# Side-chain replacements in a minibinder against a DUF488 domain-containing protein

The target was a DUF488 domain-containing protein.

Target sequence: MRLMTIGFTKTSAEGFFTRLVRAGVKRVIDVRLNNTSQLAGFAKAADLRYFLESIGGIGYRHEPLLAPTQDILDAYKKEKGDWSLYERRFLALMAAREVERRIDPATLEDGCLLCSEDKPHHCHRRLVAEYLGRKWSVPLEVRHL

Starting binder sequence: SRRKRRFIERVYNRNARFIGRFIAQGKLSEIRRLFVGEMGADYDEFLEYVLPADARRRAAAAS

Folding the sequences together gives this model.
């Protein structure tokens, strides 16, 4: 099964939606804790849902089970961006929530995990993809857009 | 200001095809939904820049 990821900071609206359409994304899965944004207005949930549909016929779903908690985000800031601590806490959260048992793999087929970071390497969207790839028996092909 | 103008121009140039499509469709409200957050208080000036810029882009493409 194919799963994509995308971020919206440091991108234009045209660039963002064009990448989703060209990649064949069927549904955006929003894994943000807070799905509003002051900088990229198109990333506010109501506007995002509208433009995903009108531009590309793309579905939208906010998935809080795959989002960090406020405590994890606060600790990351307090620890001056220590990614290894964030990663351990986030992966423990995914395991405690048992997300591999609660998320239907069919809902992620040709889906795209959305968070704010422009690059996936320090973003929980990458950790979600890797976690599910380890837990699910079906091969997971991940593409970061 | 010069910084504000450069910012407006950059946002237009990075979105010119989408903006042109919405203008051609008479969908100026869609332009507002996409850009009022990023532009804030500068949105009216942005729109004043964008409309003639799109007309010039169309004229160049039609030659």
């Amino acid at each position: 099964m194919r799963l994509m990821t995308i971020g919206f900071t440091k991108t234009s609206a045209e660039g963002f939606f064009t990448r989703l359409v060209r990649a064949g994304v069927k549904r955006v899965i929003d894994v943000r804790l807070n799905n509003t944004s002051q900088l990229a207005g198109f990333a506010k949930a109501a506007d995002l849902r509208y433009f995903l549909e009108s531009i590309g016929g793309i579905g939208y779903r906010h998935e809080p089970l795959l989002a960090p908690t406020q405590d994890i985000l606060d600790a990351y800031k307090k620890e001056k961006g220590d990614w290894s601590l964030y990663e351990r806490r986030f992966l423990a959260l995914m395991a405690a929530r048992e997300v591999e048992r609660r998320i239907d793999p069919a809902t992620l087929e040709d889906g795209c995990l959305l968070c704010s970071e422009d690059k996936p390497h320090h973003c929980h969207r990458r950790l979600v993809a890797e976690y599910l790839g380890r837990k699910w028996s079906v091969p997971l092909e991940v593409r970061h857009l | 200001s010069r910084r504000k103008r450069r910012f407006i121009e950059r946002v237009y140039n990075r979105n010119a095809r989408f903006i042109g499509r919405f203008i051609a469709q008479g969908k100026l409200s869609e332009i507002r939904r996409l850009f009022v957050g990023e532009m804030g208080a500068d949105y009216d000036e942005f729109l004043e820049y964008v409309l003639p810029a799109d007309a010039r882009r169309r004229a160049a493409a039609a030659s």

Every structure described here, and every gain, loss or lack of change in binding, was estimated by computation rather than measured.

## Leu34 to Trp

The starting binder served as the first working design. Its Leu34, in the second helix, lay against target Phe42 and Phe51 and was replaced with Trp. The replacement appeared highly detrimental to predicted binding. The variant could not be placed reliably on the target, possibly because the indole was too bulky for the space beside the two phenylalanines.

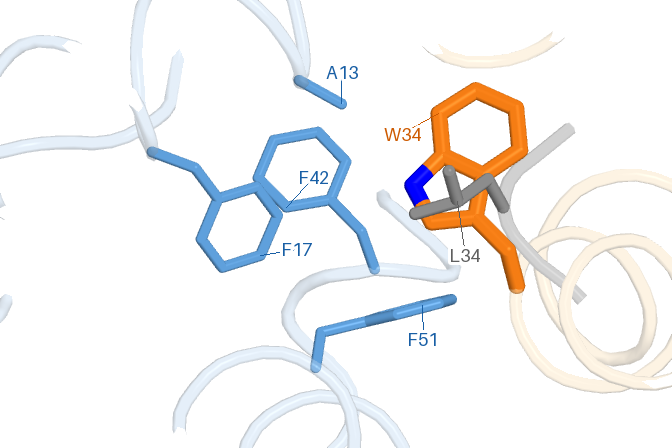
Binder Leu34 to Trp, with the old side chain in gray, the new one in orange, and target Ala13, Phe17, Phe42 and Phe51 in blue. Each close-up shows one of several predicted models, with close polar atoms joined by dashes; only those that persist from model to model count as bonds in the text.

## Arg33 to His

Binder Arg33, also in the second helix, formed a salt bridge with target Asp47 and rested against Tyr50 and Phe51. With His in its place, the modelled complex appeared far less stable than with the working design. No dependable binding arrangement emerged. Histidine is shorter and mostly uncharged, so it probably could not sustain the salt bridge.

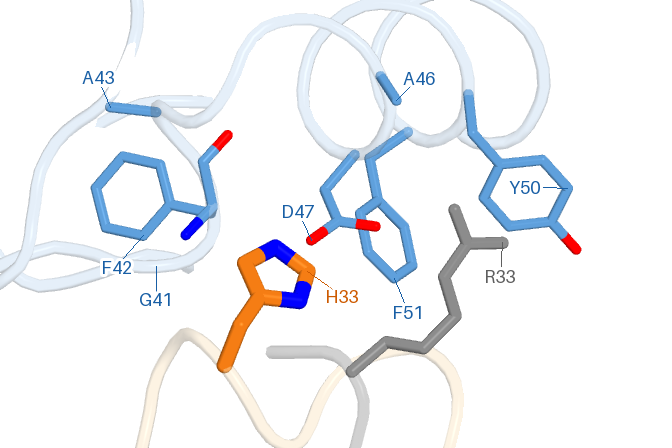
Arg33 to His, superimposed on the earlier design's pose, near target Asp47, Tyr50 and Phe51.

## Leu34 to Phe

This trial put Phe in place of binder Leu34, the neighbour of target Phe42 and Phe51. According to the model, the replacement probably lowered affinity sharply. The binder's position became uncertain, as with Trp, suggesting that a rigid ring suited this site poorly despite its aromatic surroundings.

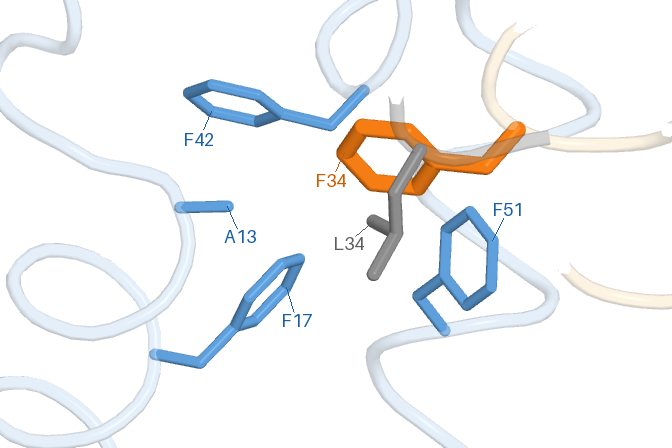
Leu34 to Phe among target Ala13, Phe17, Phe42 and Phe51.

## Glu30 to Asp

Glu30, in the binder's second helix, hydrogen-bonded to target Tyr50 and touched both Tyr50 and Phe51. Once it was changed to Asp, the binder was predicted to bind far better, and this variant became the working design. Asp30 kept the same contacts, while binder Phe22 in the first helix now reached target Phe51. Removing one methylene preserved the charge and may have let the helices settle more snugly against the target's rings.

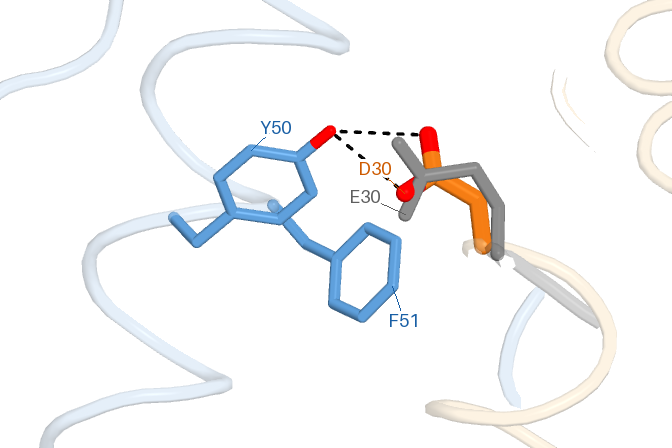
Glu30 to Asp beside target Tyr50 and Phe51.

## Asn15 to Val

Asn15, in the binder's first helix, hydrogen-bonded to the backbone of target Ala13 and Glu14 and lay against the latter. Its replacement with Val was computed to be strongly affinity-reducing. No trustworthy complex was obtained. Valine's side chain cannot form hydrogen bonds, so an anchor to the target backbone was probably lost.

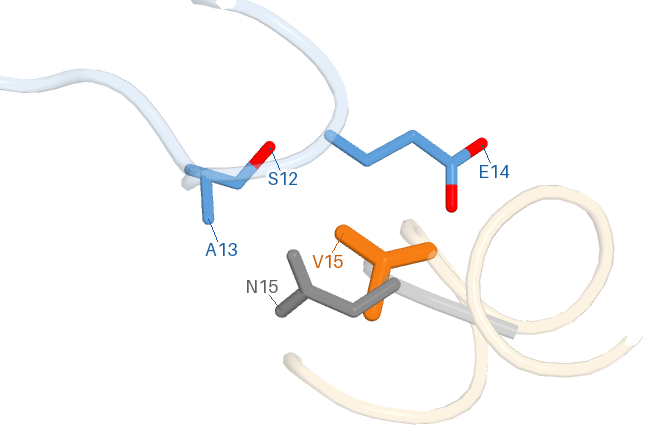
Asn15 to Val, overlaid on the earlier design's pose, with target Ser12, Ala13 and Glu14.

## Ala16 to Lys

Binder Ala16, in the first helix, used its backbone to hydrogen-bond to target Glu14. The predicted effect of replacing it with Lys was about neutral, and Ala was retained. Lys16 made the same backbone bond but no salt bridge, which suggested that a nearby positive charge was not in itself useful.

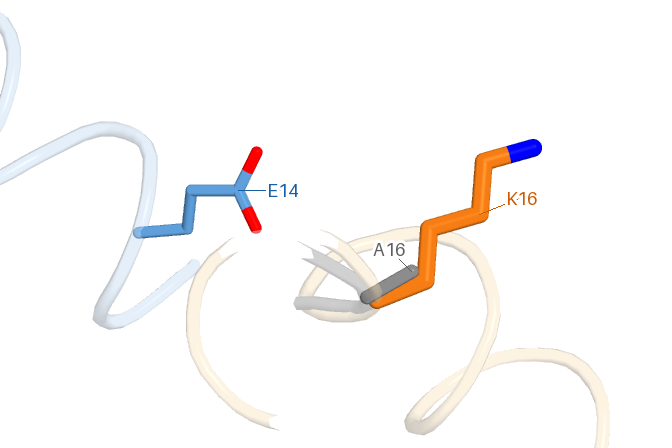
Ala16 to Lys next to target Glu14.

## Asp30 to Trp

Binder Asp30, hydrogen-bonded to target Tyr50 and in contact with Phe51, was exchanged for Trp. In the model, this appeared very harmful to binding. Trp30 kept both partners and added target Ser54, but binder Phe22 parted from target Phe51, and binder Leu34 from target Ala13 and Phe42. The large ring seemed to make its own contacts at the expense of the surrounding packing.

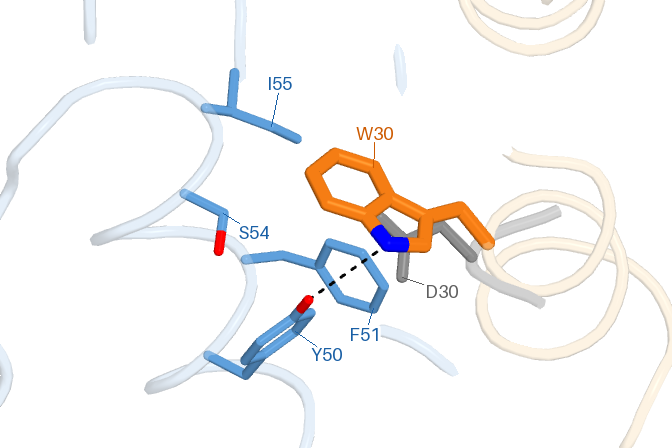
Asp30 to Trp with target Tyr50, Phe51, Ser54 and Ile55.

## Arg33 to Glu

Binder Arg33 paired with target Asp47 and lay along Tyr50 and Phe51. Carrying Glu at this position, the complex was predicted to be much less stable than with the working design. Its geometry could not be established. Reversing the charge probably turned attraction to Asp47 into repulsion.

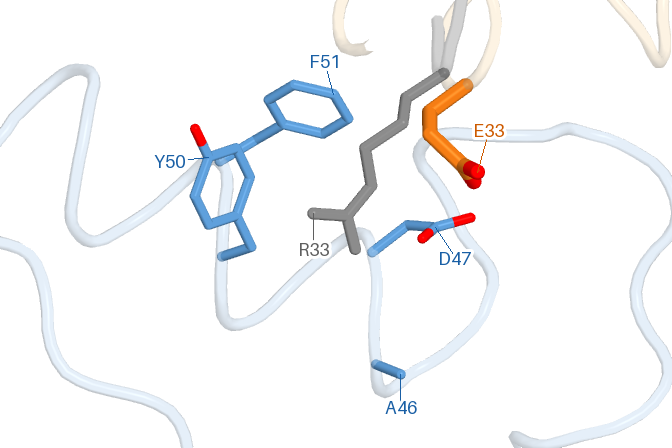
Arg33 to Glu near target Ala46, Asp47, Tyr50 and Phe51.

## Arg14 to Met

Arg14, in the binder's first helix, touched the target loop residue Ser12 and hydrogen-bonded to it through the backbone. The model indicated that Met here probably reduced affinity greatly, and it gave no reliable placement for the variant. Since methionine could offer the same backbone bond, the contacts did not explain the loss.

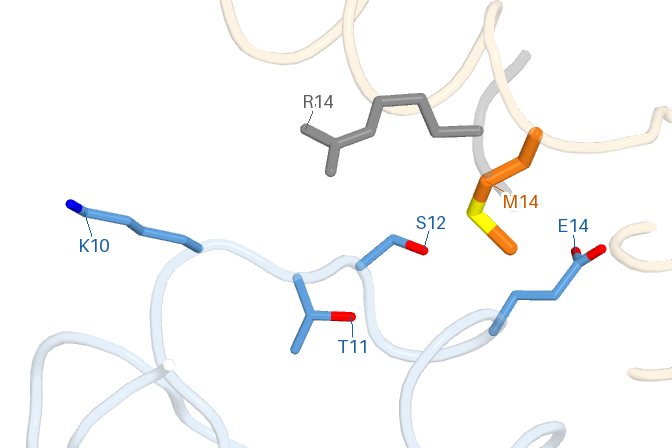
Arg14 to Met, superimposed on the earlier design's pose, with target Lys10, Thr11, Ser12 and Glu14.

## Phe18 to Ala

Binder Phe18, in the first helix, nestled against target Glu14, Phe17 and Ile55, and its backbone hydrogen-bonded to Glu14. With Ala substituted, the binder was expected to bind far worse. The prediction did not settle on a bound structure. A methyl group presumably could not cover the largely hydrophobic patch that the ring had occupied.

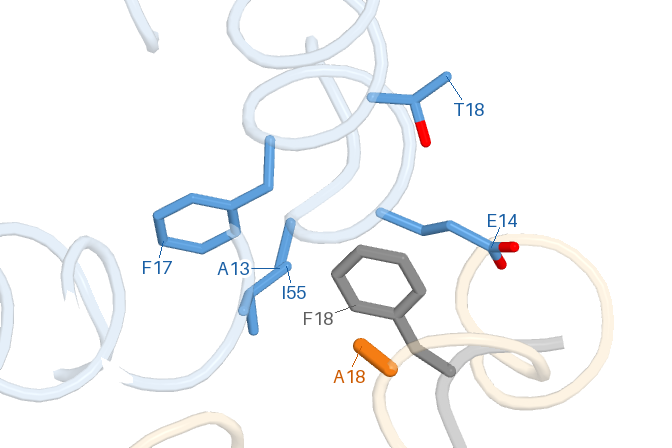
Phe18 to Ala among target Ala13, Glu14, Phe17, Thr18 and Ile55.

## Leu34 to Gly

In the working design, binder Leu34 contacted target Ala13, Phe42 and Phe51. Changing it to Gly was predicted to be severely affinity-reducing. Gly34 only grazed the two phenylalanines, although binder Phe18 gained contact with target Ala13. Deleting the side chain probably left a cavity, and glycine may also have loosened the helix.

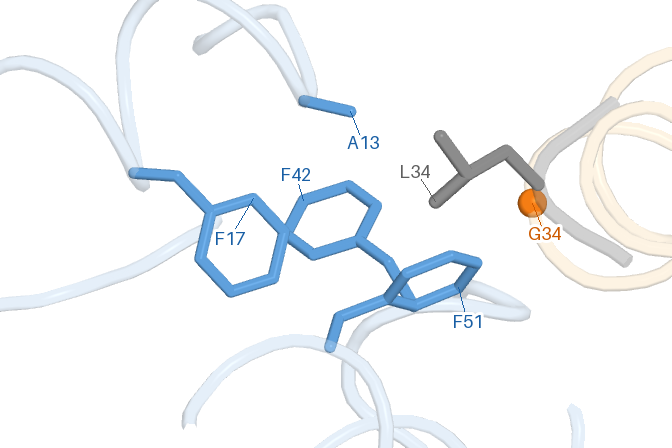
Leu34 to Gly with target Ala13, Phe17, Phe42 and Phe51.

## Leu34 to Ile

Binder Leu34, seated against target Ala13, Phe42 and Phe51, was next replaced with its isomer Ile. The computed effect on binding was strongly unfavorable. Ile34 retained only Phe51, and the backbone bond from binder Arg14 to target Ser12 disappeared. With size unchanged, shape was the likely cause: isoleucine branches at the beta carbon, putting its bulk nearer the helix.

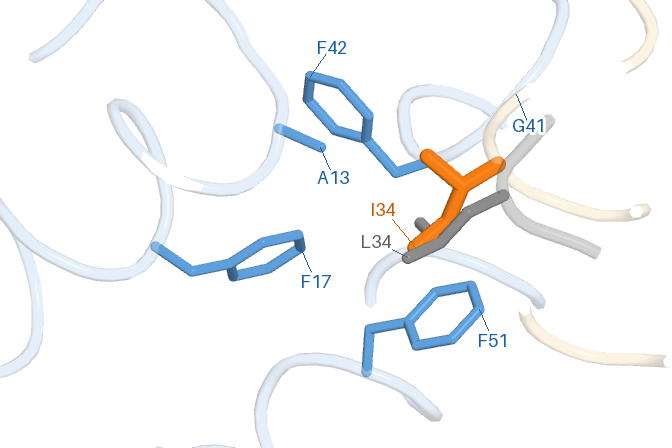
Leu34 to Ile near target Ala13, Phe17, Gly41, Phe42 and Phe51.

## Arg33 to Asn

Asn took the place of binder Arg33, which had engaged target Asp47, Tyr50 and Phe51. The replacement appeared very damaging to predicted binding, and the variant's contacts could not be assigned with confidence. A short, neutral amide probably supplied neither the charge for Asp47 nor the length to lie along the rings.

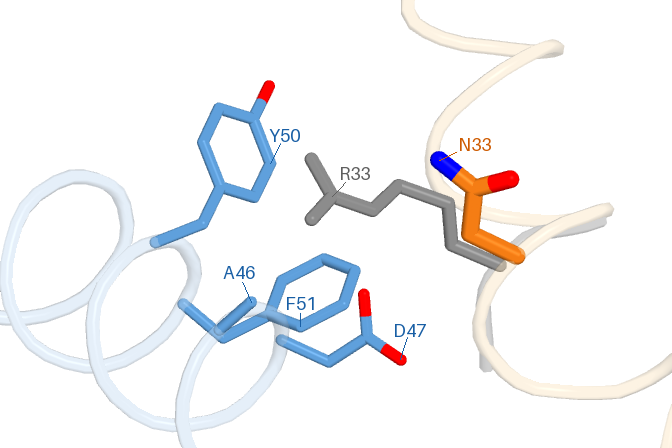
Arg33 to Asn, overlaid on the earlier design's pose, with target Ala46, Asp47, Tyr50 and Phe51.

## Arg33 to Phe

Binder Arg33 lay against the rings of target Tyr50 and Phe51 while pairing with Asp47. With Phe there instead, the modelled complex appeared far less stable than with the working design. No convincing bound arrangement was found, suggesting that an aromatic surface could not substitute for arginine's reach and charge.

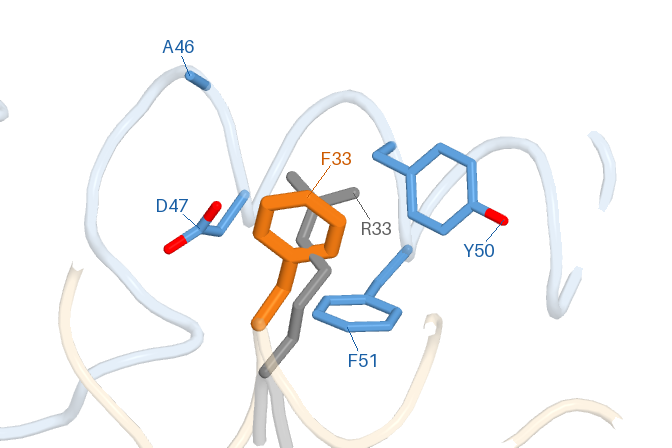
Arg33 to Phe beside target Ala46, Asp47, Tyr50 and Phe51.

## Leu34 to Met

Met was substituted for binder Leu34, whose partners were target Ala13, Phe42 and Phe51. According to the model, this probably raised affinity, and it joined Asp30 in the working design. Met34 kept Ala13 and Phe51 and traded Phe42 for target Phe17, while binder Arg33 gained a hydrogen bond to the backbone of target Ala46. A flexible, unbranched chain may have filled this hydrophobic recess in a way that branched or aromatic ones could not.

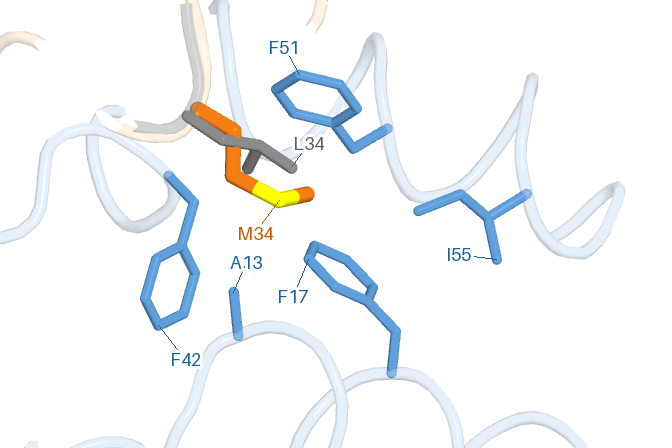
Leu34 to Met among target Ala13, Phe17, Phe42, Phe51 and Ile55.

## Phe22 to Arg

Phe22, in the binder's first helix, rested on target Phe51. With Arg in its place, the binder was predicted to bind much more weakly. Arg22 merely brushed target Phe51, Ser54 and Ile55. Binder Phe18 exchanged target Phe17 for Phe51, binder Met34 picked up target Phe42, and binder Arg33 lost its bond to target Ala46. A charged group probably suited this nonpolar contact poorly and disturbed its neighbours.

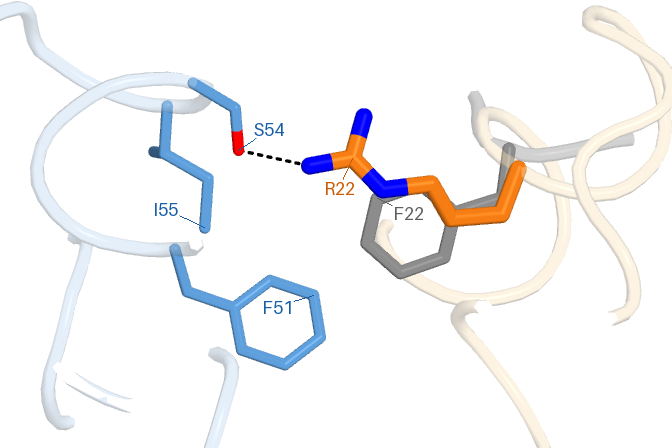
Phe22 to Arg with target Phe51, Ser54 and Ile55.

## Glu38 to Gln

Glu38, in the binder's second helix, had no persistent contact with the target. Its replacement with Gln was computed to be essentially affinity-neutral and was not carried forward. Gln38 also found no lasting partner, so the charge here probably mattered little.

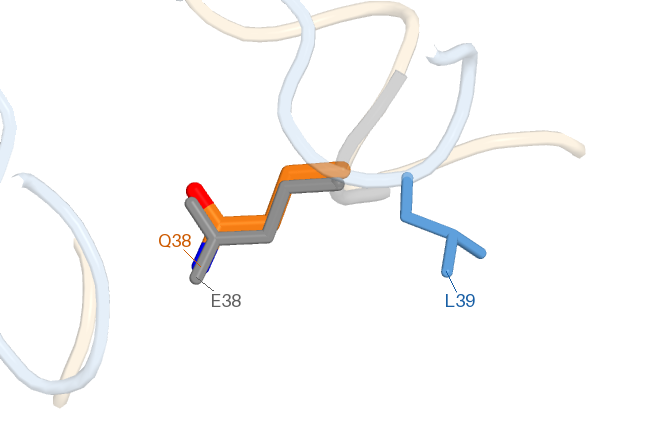
Glu38 to Gln with target Leu39.

## Asp30 to Glu

Binder Asp30, which hydrogen-bonded to target Tyr50 and touched Phe51, was returned to Glu, now alongside Met34. The predicted effect was highly unfavorable for binding. The binder shifted, Glu30 held no consistent contact, and binder Phe22 lost target Phe51. Glu had reached Tyr50 in the starting design, but the Phe22 contact was absent there too, supporting the inference that the longer side chain hindered close packing.

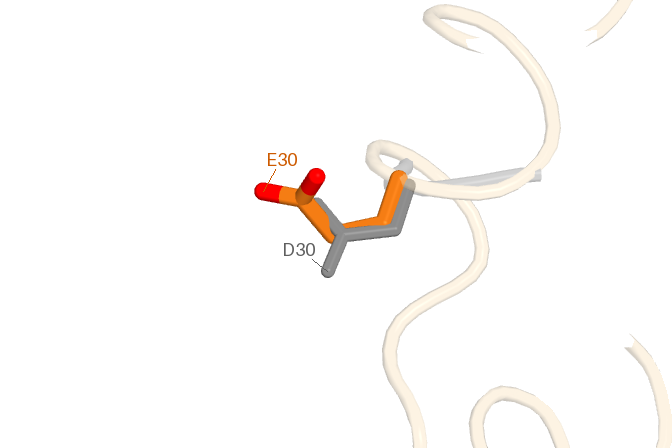
Asp30 to Glu, with the old binder laid onto the new pose and no target residue near enough to be drawn.

## Arg14 to Glu

Binder Arg14, whose backbone hydrogen-bonded to target Ser12, was changed to Glu. This appeared largely inconsequential for predicted binding, and Arg was kept. The new residue made only marginal contact with target Ser12 and Glu14. Positive charge therefore seemed dispensable here, although the contacts did not reveal why Glu was tolerated when Met, tried on an earlier working design, was not.

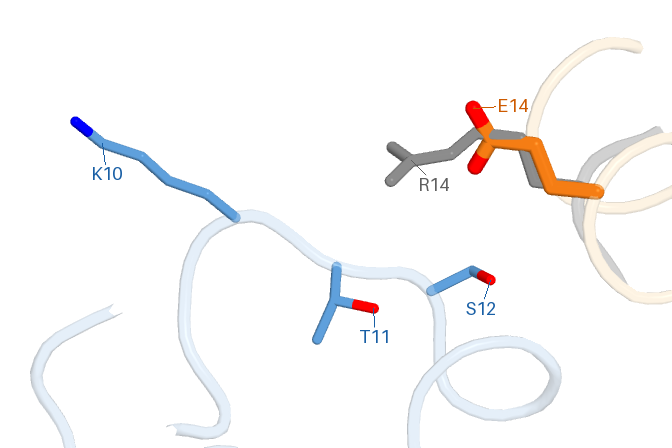
Arg14 to Glu near target Lys10, Thr11 and Ser12.

## The design with Glu30 to Asp and Leu34 to Met

The best design overall carried these two replacements. It was predicted to bind far better than the starting binder, and its interface was modelled with confidence.

Final binder sequence: SRRKRRFIERVYNRNARFIGRFIAQGKLSDIRRMFVGEMGADYDEFLEYVLPADARRRAAAAS

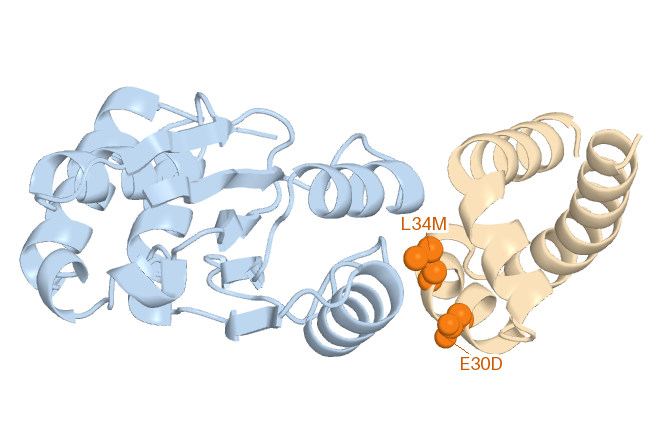
The whole final complex, with the target in pale blue, the binder in pale orange, and the replaced side chains, Asp30 and Met34, as orange spheres.

In the binder's first helix, the predictions favored a polar anchor next to aromatic packing. Asn15 hydrogen-bonded to the target backbone, the backbone of binder residues 16 to 18 bonded to target Glu14, and binder Arg17, which was never varied, added a salt bridge to it. Binder Phe18 covered target Phe17 and Ile55, and binder Phe22 met target Phe51.

In the second helix, they favored a short acidic residue, Asp, at position 30 for target Tyr50; the long, positive Arg at 33 for target Asp47 and the adjacent rings; and a flexible, medium-sized hydrophobic residue at 34, with Met ahead of Leu, for the recess at target Ala13, Phe17 and Phe51.

The predictions tolerated Glu at binder position 14, Lys at 16 and Gln at 38. They argued against Met at 14, Val at 15, giving up the ring at 18 or 22, a larger side chain at 30, every alternative tried at 33, and aromatic, beta-branched or absent side chains at 34.